The target is a MerR family transcriptional regulator from Pseudomonadota.

Target sequence: MENGNRLPQLAICILEEQTQVTLADLCHACAVHAERIIELVDIGLLEPRGREPARWRFSGASLQRARRALRLQRDIGVDLAGAALALELLDEIESLRARLRALGGE

Starting nanobody, numbered sequentially along the chain: QVQLVESGGGSVQAGGSLRLSCVASGDTFSIFIMGWFRQAPGKEREGVAALDTDDGETYYADSVKGRFTVSLDNAKNTVYLQMNSLKPEDTALYYCAAAGPDPSSGSYNSSKVYWGQGTQVTVSA

Predicted starting complex, target first:
């Protein structure tokens, strides 16, 4: 398996609703060590399938969620708890906007 | 709910160029990836190109690298596929696709994918 081609295949796997992203794939795509991803799982920001890190499988949404959390830490300087809170608030904003659109396009 | 409408397909001779467009409408705020797939008669649908809408990073299948370019116009919610140096094997129905979180699942770790209707590209020898 050529390592240099995994990123293009991984992005297309997201559009194909693939759920076979491994911990190693996620670390590669995010340019971080496994400890960082494990922390994201421990705080509940990421929810992989599988009982142990070697067997974890992530979705494409998890990949993007991890990338967003890491960007928040890099760009704003929040710690991991702050990044998790920010993403939760962004999720709520999207939920509220969807409800407003359903109520008449406000 | 996101709707995708493709345009720009058609017939060209080998070596020619086409530019496909895909306009996204609806709840586009949360879309984080957009891309293009294609399916030739009797073959499985395959991914062609994708773009991360947060940072603009692009991804290509090996068969189209250097010939196709995906890009995004955020102001128009439109993703493009510039196809150059077209070959007969590029003949297919091209689909626009977009992915974002699945709000109906109650979890933002699940994704939902939206598809356009497809636009035909035919490349004659």
């Amino acid at each position: 398996m050529e390592n240099g081609n995994r990123l293009p295949q991984l992005a297309i796997c997201i559009l194909e609703e693939q759920t076979q992203v491994t911990l190693a794939d996620l670390c590669h795509a995010c340019a971080v060590h496994a400890e960082r991803i494990i922390e994201l799982v421990d705080i509940g920001l990421l929810e992989p399938r599988g009982r142990e890190p070697a067997r974890w499988r992530f979705s494409g949404a998890s990949l993007q969620r991890a990338r967003r959390a890491l960007r928040l830490q890099r760009d704003i300087g929040v710690d991991l708890a702050g990044a998790a809170l920010a993403l939760e608030l962004l999720d709520e904003i999207e939920s509220l906007r969807a409800r407003l659109r359903a109520l008449g396009g406000e | 709910q996101v709707q995708l409408v493709e345009s720009g397909g058609g017939s060209v001779q080998a070596g020619g160029s086409l530019r496909l467009s895909c306009v996204a409408s609806g709840d586009t705020f949360s879309i984080f990836i957009m891309g293009w797939f294609r399916q030739a008669p009797g073959k499985e649908r395959e991914g062609v190109a994708a773009l991360d809408t947060d940072d603009g990073e692009t991804y290509y299948a090996d068969s189209v690298k250097g010939r196709f370019t995906v890009s995004l116009d955020n102001a128009k919610n439109t993703v493009y596929l510039q196809m150059n140096s077209l070959k007969p094997e590029d003949t297919a129905l091209y689909y626009c696709a977009a992915a974002g979180p699945d709000p109906s699942s109650g979890s933002y770790n699940s994704s939902k994918v939206y598809w356009g209707q497809g636009t035909q590209v035919t490349v004659s020898a």

All structures and outcomes here are computed predictions, and none has been measured.

## Trial 1: Positions 52 and 111

Should I expect phenylalanine in place of Asp52 and glutamine in place of Ser111 to leave binding intact, or change it?

Result: Change it, greatly for the better, by prediction. In CDR2, Phe52 trades the aspartate's bonds to the target's Gln64 and Arg67 for nonpolar contact with its Leu63, while binder Asp54 picks up Arg67. In CDR3, Ser111 rested against target Ala61, and the longer Gln111 hydrogen-bonds to the target backbone at Ile14 and Gly60. Either mutation could account for the gain, and both enter the baseline.

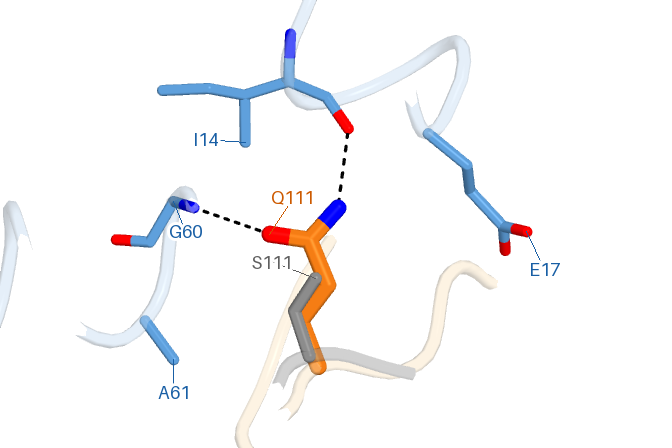
Glutamine (orange) in place of Ser111 (gray), with target Ile14, Glu17, Gly60 and Ala61 in blue. In every panel, a dashed line is a polar contact in that particular model; some don't hold up in repeat predictions, and the text doesn't count them.

## Trial 2: Positions 56 and 58

Would a variant with serine in place of Gly56 and methionine in place of Thr58 bind better or worse than the baseline?

Result: Better, in the model. Neither CDR2 position had a lasting contact, and now Met58 only grazes target Pro8. Elsewhere, binder Ala50 meets target Ala11, and Gln111 bonds to the backbone of target Ala61, so the benefit may be indirect. Both mutations are carried forward.

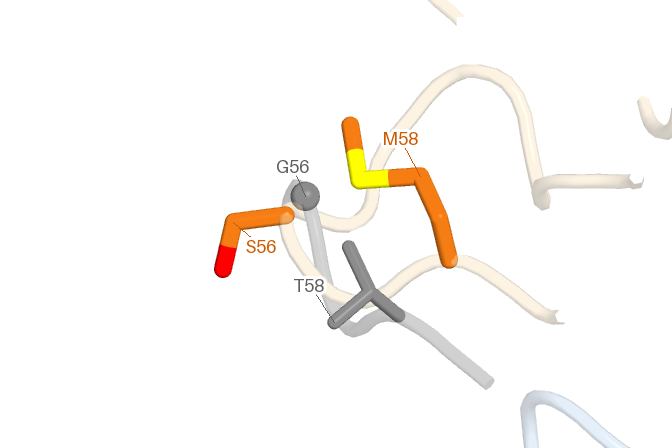
Methionine in place of Thr58 and serine in place of Gly56, with no target residue close enough to draw.

## Trial 3: Positions 27 and 30

Should threonine in place of Asp27 and valine in place of Ser30 go into affinity maturation?

Result: No; predicted binding falls sharply. In CDR1, Asp27 lay against the target's Ala98 and formed a salt bridge with its Arg101, while Ser30 hydrogen-bonded to its Glu94. Neither replacement holds a steady contact. Losing the charge pair is a plausible cause, though valine may contribute.

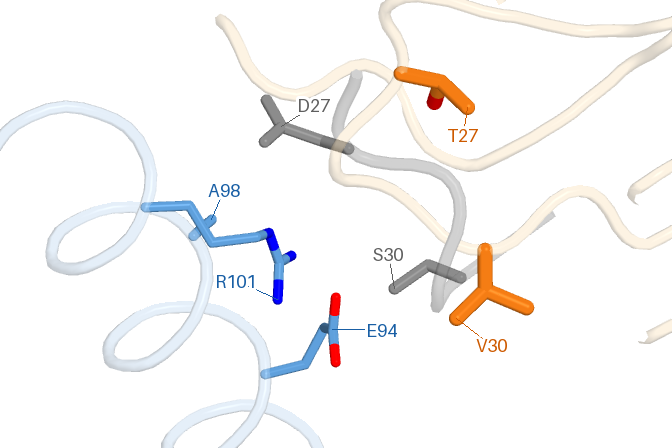
Threonine in place of Asp27 and valine in place of Ser30, with target Glu94, Ala98 and Arg101.

## Trial 4: Positions 27 and 54

What is the verdict on tyrosine in place of Asp27 and glutamate in place of Asp54?

Result: Detrimental, by prediction. Tyr27 leans on target Arg101 without a charge to pair with it, and binder Gly26 loses its backbone bond to that arginine. In CDR2, Glu54 keeps the aspartate's side-chain links to target Gln64 and Arg71 but pairs with Arg68 instead of Arg67. Its extra length may fit less well.

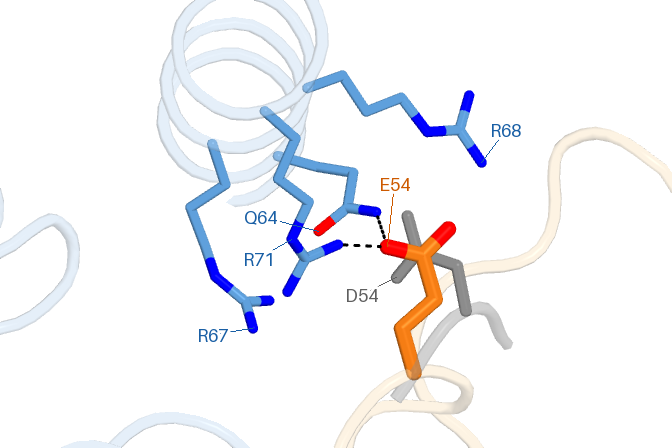
Glutamate in place of Asp54, with target Gln64, Arg67, Arg68 and Arg71.

## Trial 5: Positions 26 and 110

Should I expect proline in place of Gly26 and glycine in place of Ser110 to alter binding?

Result: Yes, for the worse, in the model. Pro26 touches target Arg101 but lacks glycine's backbone hydrogen bond to it, perhaps because the ring restricts the shape of CDR1. In CDR3, Ser110 only brushed target Ser59 and Ala61, and Gly110 brushes just Ala61. Glycine might also loosen that loop.

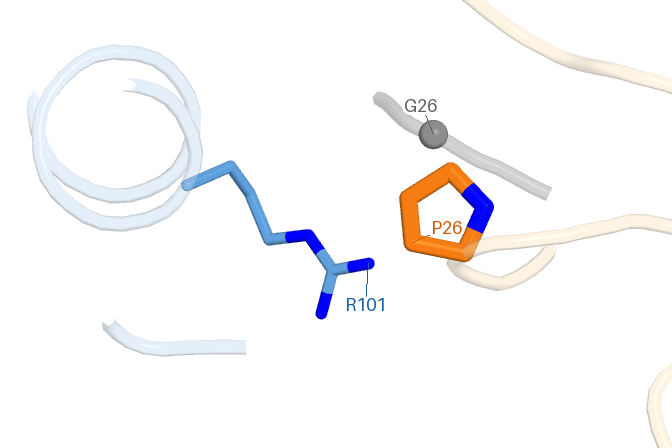
Proline in place of Gly26, beside target Arg101.

## Trial 6: Positions 35 and 52

Would the nanobody bind better or worse with valine in place of Gly35 and leucine in place of Phe52?

Result: Far worse, by prediction, and the model cannot place it reliably on the target. In the baseline, Gly35 of CDR1 skims target Leu15, while Phe52 nestles among target Leu7, Ala11, Leu63 and Arg67. Valine may crowd a tight spot, or leucine may underfill the ring's space, but the uncertain structure cannot tell us.

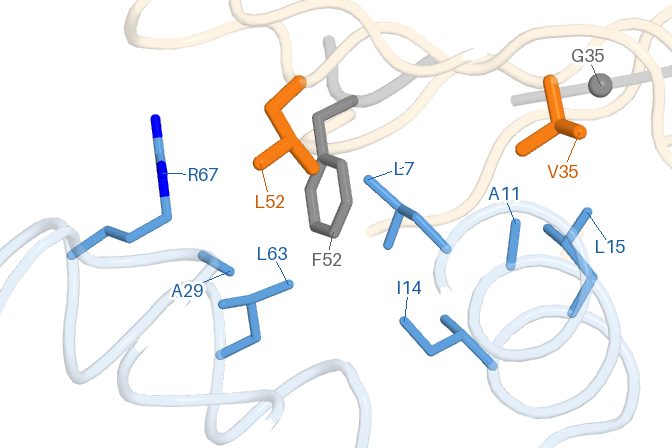
Leucine in place of Phe52 and valine in place of Gly35, with target residues including Leu7, Ala11, Leu15, Leu63 and Arg67.

## Trial 7: Positions 27 and 33

Are tryptophan in place of Asp27 and tryptophan in place of Ile33 worth taking into affinity maturation?

Result: No; they are predicted to undermine binding severely. Trp27 gives up the salt bridge to target Arg101 and finds no stable partner. In CDR1, Trp33 meets target Ala11, Ile14 and Leu15 as isoleucine did, but the nanobody shifts and its Ala50 leaves target Ala11 and Ile12. The large ring may be too bulky here.

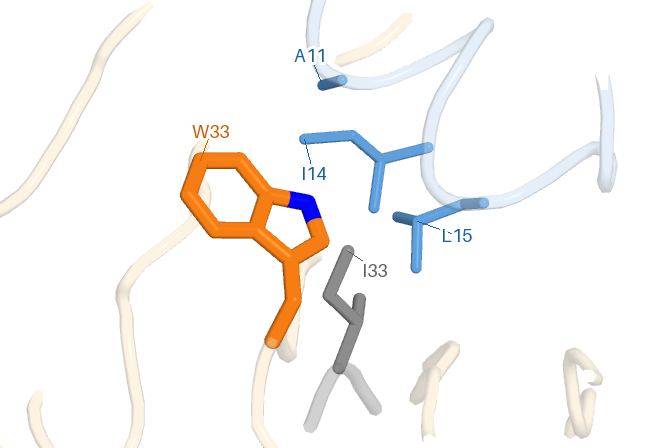
Tryptophan in place of Ile33, with target Ala11, Ile14 and Leu15.

## Trial 8: Positions 29 and 32

And the verdict on aspartate in place of Phe29 and histidine in place of Phe32?

Result: Strongly detrimental, in the model. In CDR1, Phe29 lay against target Glu94 and Arg97, whereas Asp29 makes no lasting contact, possibly repelled by the glutamate. Phe32 covered target Gly60, Ala61 and Gln64, and His32 offers only a hydrogen bond to Gln64. Polar groups seem poor substitutes for these nonpolar rings.

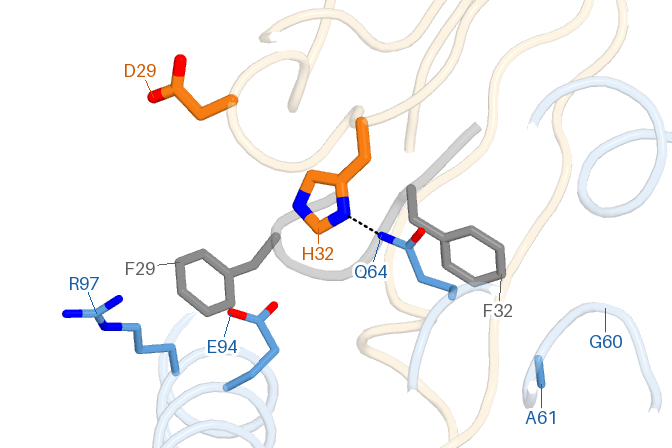
Histidine in place of Phe32 and aspartate in place of Phe29, with target Gly60, Ala61, Gln64, Glu94 and Arg97.

## Trial 9: Positions 27 and 113

Should I expect binding to stay the same with lysine in place of Asp27 and threonine in place of Val113?

Result: No; the prediction is much worse. Lys27 hardly reaches target Arg101, and a like charge replaces the salt bridge. In CDR3, Thr113 keeps valine's contact with target Leu15 and Glu17 and adds hydrogen bonds to both, though binder Ala97 loses Leu15. The charge reversal is the likelier cause, but threonine is not tested alone.

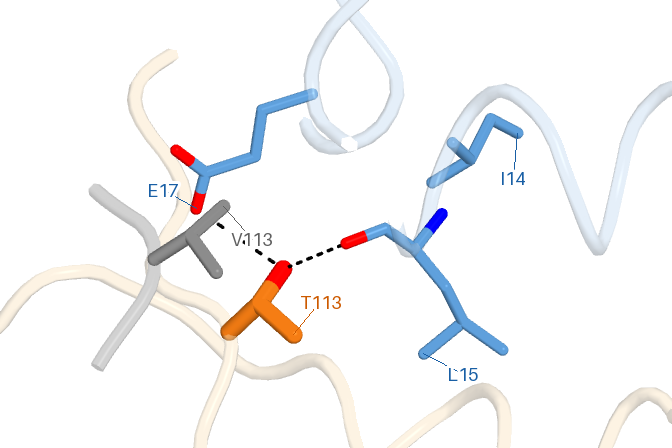
Threonine in place of Val113, with target Ile14, Leu15 and Glu17.

## Trial 10: Positions 30 and 110

Would glycine in place of Ser30 and aspartate in place of Ser110 bind better or worse than the baseline?

Result: Better, by prediction. Gly30 gives up serine's hydrogen bond to target Glu94, so that bond appears dispensable. Asp110 only brushes target Ser59 and Ala61, as serine did. The contacts do not explain the gain. Both mutations join the baseline.

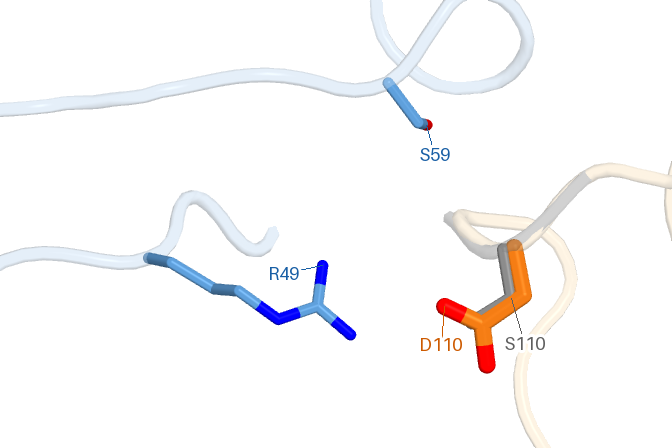
Aspartate in place of Ser110, with target Arg49 and Ser59.

## Trial 11: Positions 52 and 55

Should affinity maturation take up threonine in place of Phe52 and serine in place of Asp55?

Result: No; modelled binding drops steeply. Thr52 leaves the ring's nonpolar partners, target Leu7, Ala11 and Leu63, and scarcely reaches Arg67. In CDR2, Ser55 loses aspartate's salt bridges to target Arg67 and Arg71. Nonpolar contact and charge pairing vanish together, and either could matter.

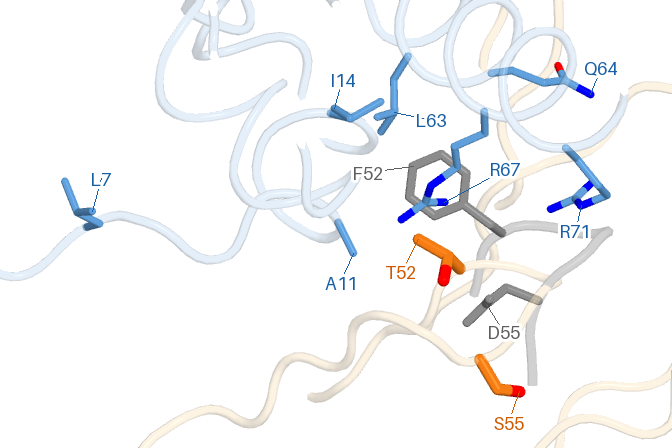
Threonine in place of Phe52 and serine in place of Asp55, with target residues including Leu7, Ala11, Leu63, Arg67 and Arg71.

## Trial 12: Positions 26 and 59

What is the verdict on lysine in place of Gly26 and lysine in place of Tyr59?

Result: Highly detrimental, by prediction. Lys26 loses the backbone bond to target Arg101, whose positive charge may repel it. In CDR2, Tyr59 spread across target Pro8, Gln9 and Ile12, while Lys59 just grazes Pro8. A flexible, charged chain probably covers this patch less well than a flat ring.

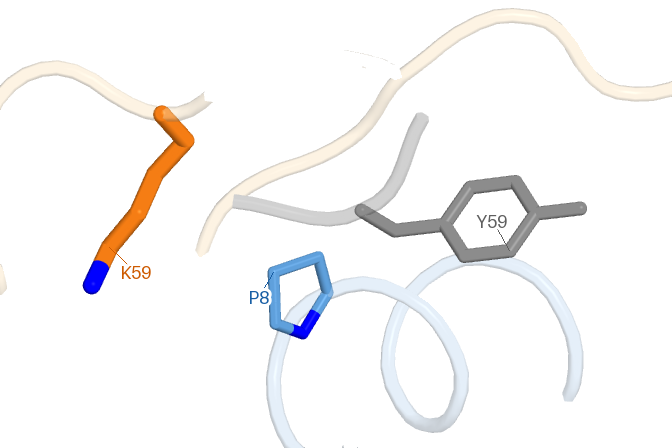
Lysine in place of Tyr59 near target Pro8, with the old binder laid onto the new pose.

## Trial 13: Positions 27 and 109

Should I expect tyrosine in place of Asp27 and histidine in place of Asn109 to preserve binding, or change it?

Result: Change it, much for the worse, in the model. Tyr27 again touches target Arg101 without a salt bridge. In CDR3, His109 keeps asparagine's bonds to target Ser59 and Ser62 but loses those to the backbone of Leu45 and Glu47, which may need the amide's geometry. Binder Asp55 also loses its salt bridges.

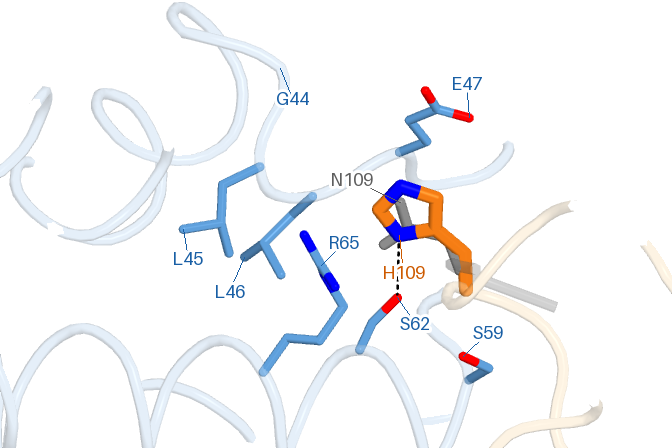
Histidine in place of Asn109, with target residues including Leu45, Leu46, Glu47, Ser59 and Ser62.

## Trial 14: Positions 33 and 110

Would a variant with histidine in place of Ile33 and tyrosine in place of Asp110 bind better or worse?

Result: Far worse, as predicted by the model. His33 stays against target Ile14 and Leu15 and swaps nonpolar contact with Ala11 for a hydrogen bond to its backbone. Tyr110, like aspartate, only skims target Ser59 and Ala61. Burying a polar ring on a greasy patch may be costly, though tyrosine could share the blame.

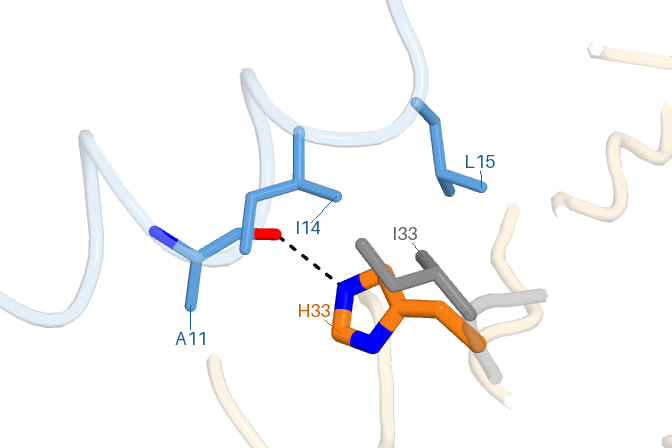
Histidine in place of Ile33, with target Ala11, Ile14 and Leu15.

## Trial 15: Positions 54 and 57

Do leucine in place of Asp54 and aspartate in place of Glu57 belong in affinity maturation?

Result: No; expected binding is far weaker. Leu54 rests on target Gln64 and Arg68 but cannot replace the salt bridges to Arg67 and Arg71. Also in CDR2, the shorter Asp57 loses glutamate's salt bridge to target Arg6. Both charge and reach seem to count beside these arginines.

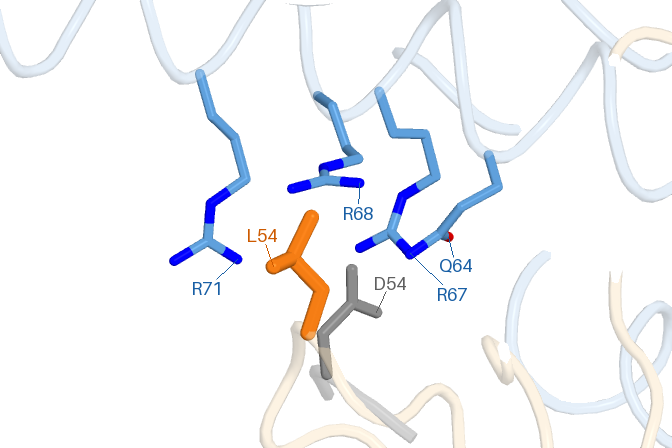
Leucine in place of Asp54, with target Gln64, Arg67, Arg68 and Arg71.

## Trial 16: Positions 29 and 32

What about lysine in place of Phe29 and tyrosine in place of Phe32?

Result: Very detrimental, by prediction. Lys29 touches target Glu94 but loses phenylalanine's contact with Ile93 and Arg97. Tyr32 keeps the ring's contacts and adds a hydrogen bond to the backbone of target Ala61. That points to position 29, although the new hydroxyl may carry its own cost.

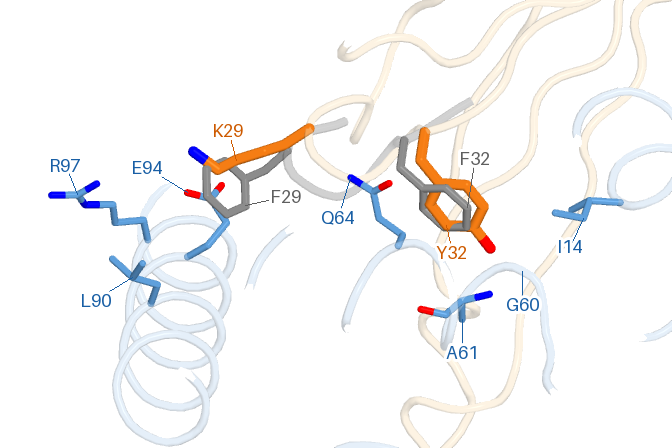
Tyrosine in place of Phe32 and lysine in place of Phe29, with target residues including Ala61, Gln64, Glu94 and Arg97.

## What this target wants

The best design comes from trial 10 and carries Gly30, Phe52, Ser56, Met58, Asp110 and Gln111. It is predicted to bind far better than the start, with a confidently modelled interface.

Final sequence: QVQLVESGGGSVQAGGSLRLSCVASGDTFGIFIMGWFRQAPGKEREGVAALFTDDSEMYYADSVKGRFTVSLDNAKNTVYLQMNSLKPEDTALYYCAAAGPDPSSGSYNDQKVYWGQGTQVTVSA

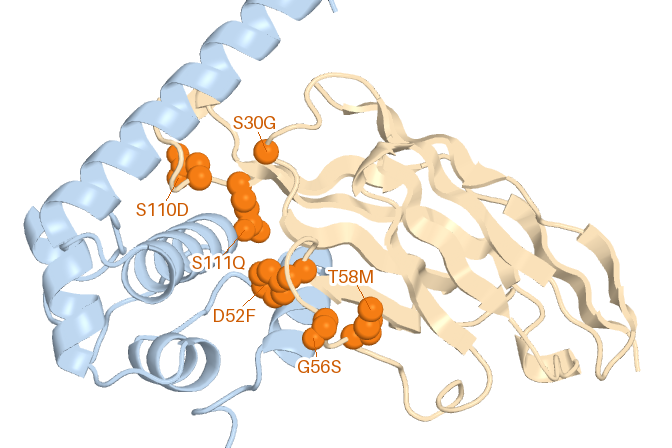
The whole final complex, target pale blue and binder pale orange, with side chains that differ from the start as orange spheres.

Mutations come in pairs, so preferences at single positions are inferences. The predictions favor a nonpolar center: binder Ile33, Phe37, Ala50, Phe52, Tyr59 and Val113 cover the target's helix from Leu7 to Glu16, with Phe52 also reaching Leu63. Binder Phe29 suits target Ile93, Glu94 and Arg97, and Phe32 suits Gly60, Ala61 and Gln64.

Around this center, they favor acids facing the target's arginines: Asp27 for Arg101, Asp54 and Asp55 for Arg67 and Arg71, and Glu57 for Arg6. In CDR3, the amides of Asn109 and Gln111 bond to the target's backbone.

The predictions argue against removing those acids, putting charges in place of the aromatic rings, placing a bulky or polar ring at position 33, or replacing Gly26. Extra hydrogen bonds do not appear to make up for lost charge pairs or lost nonpolar contact.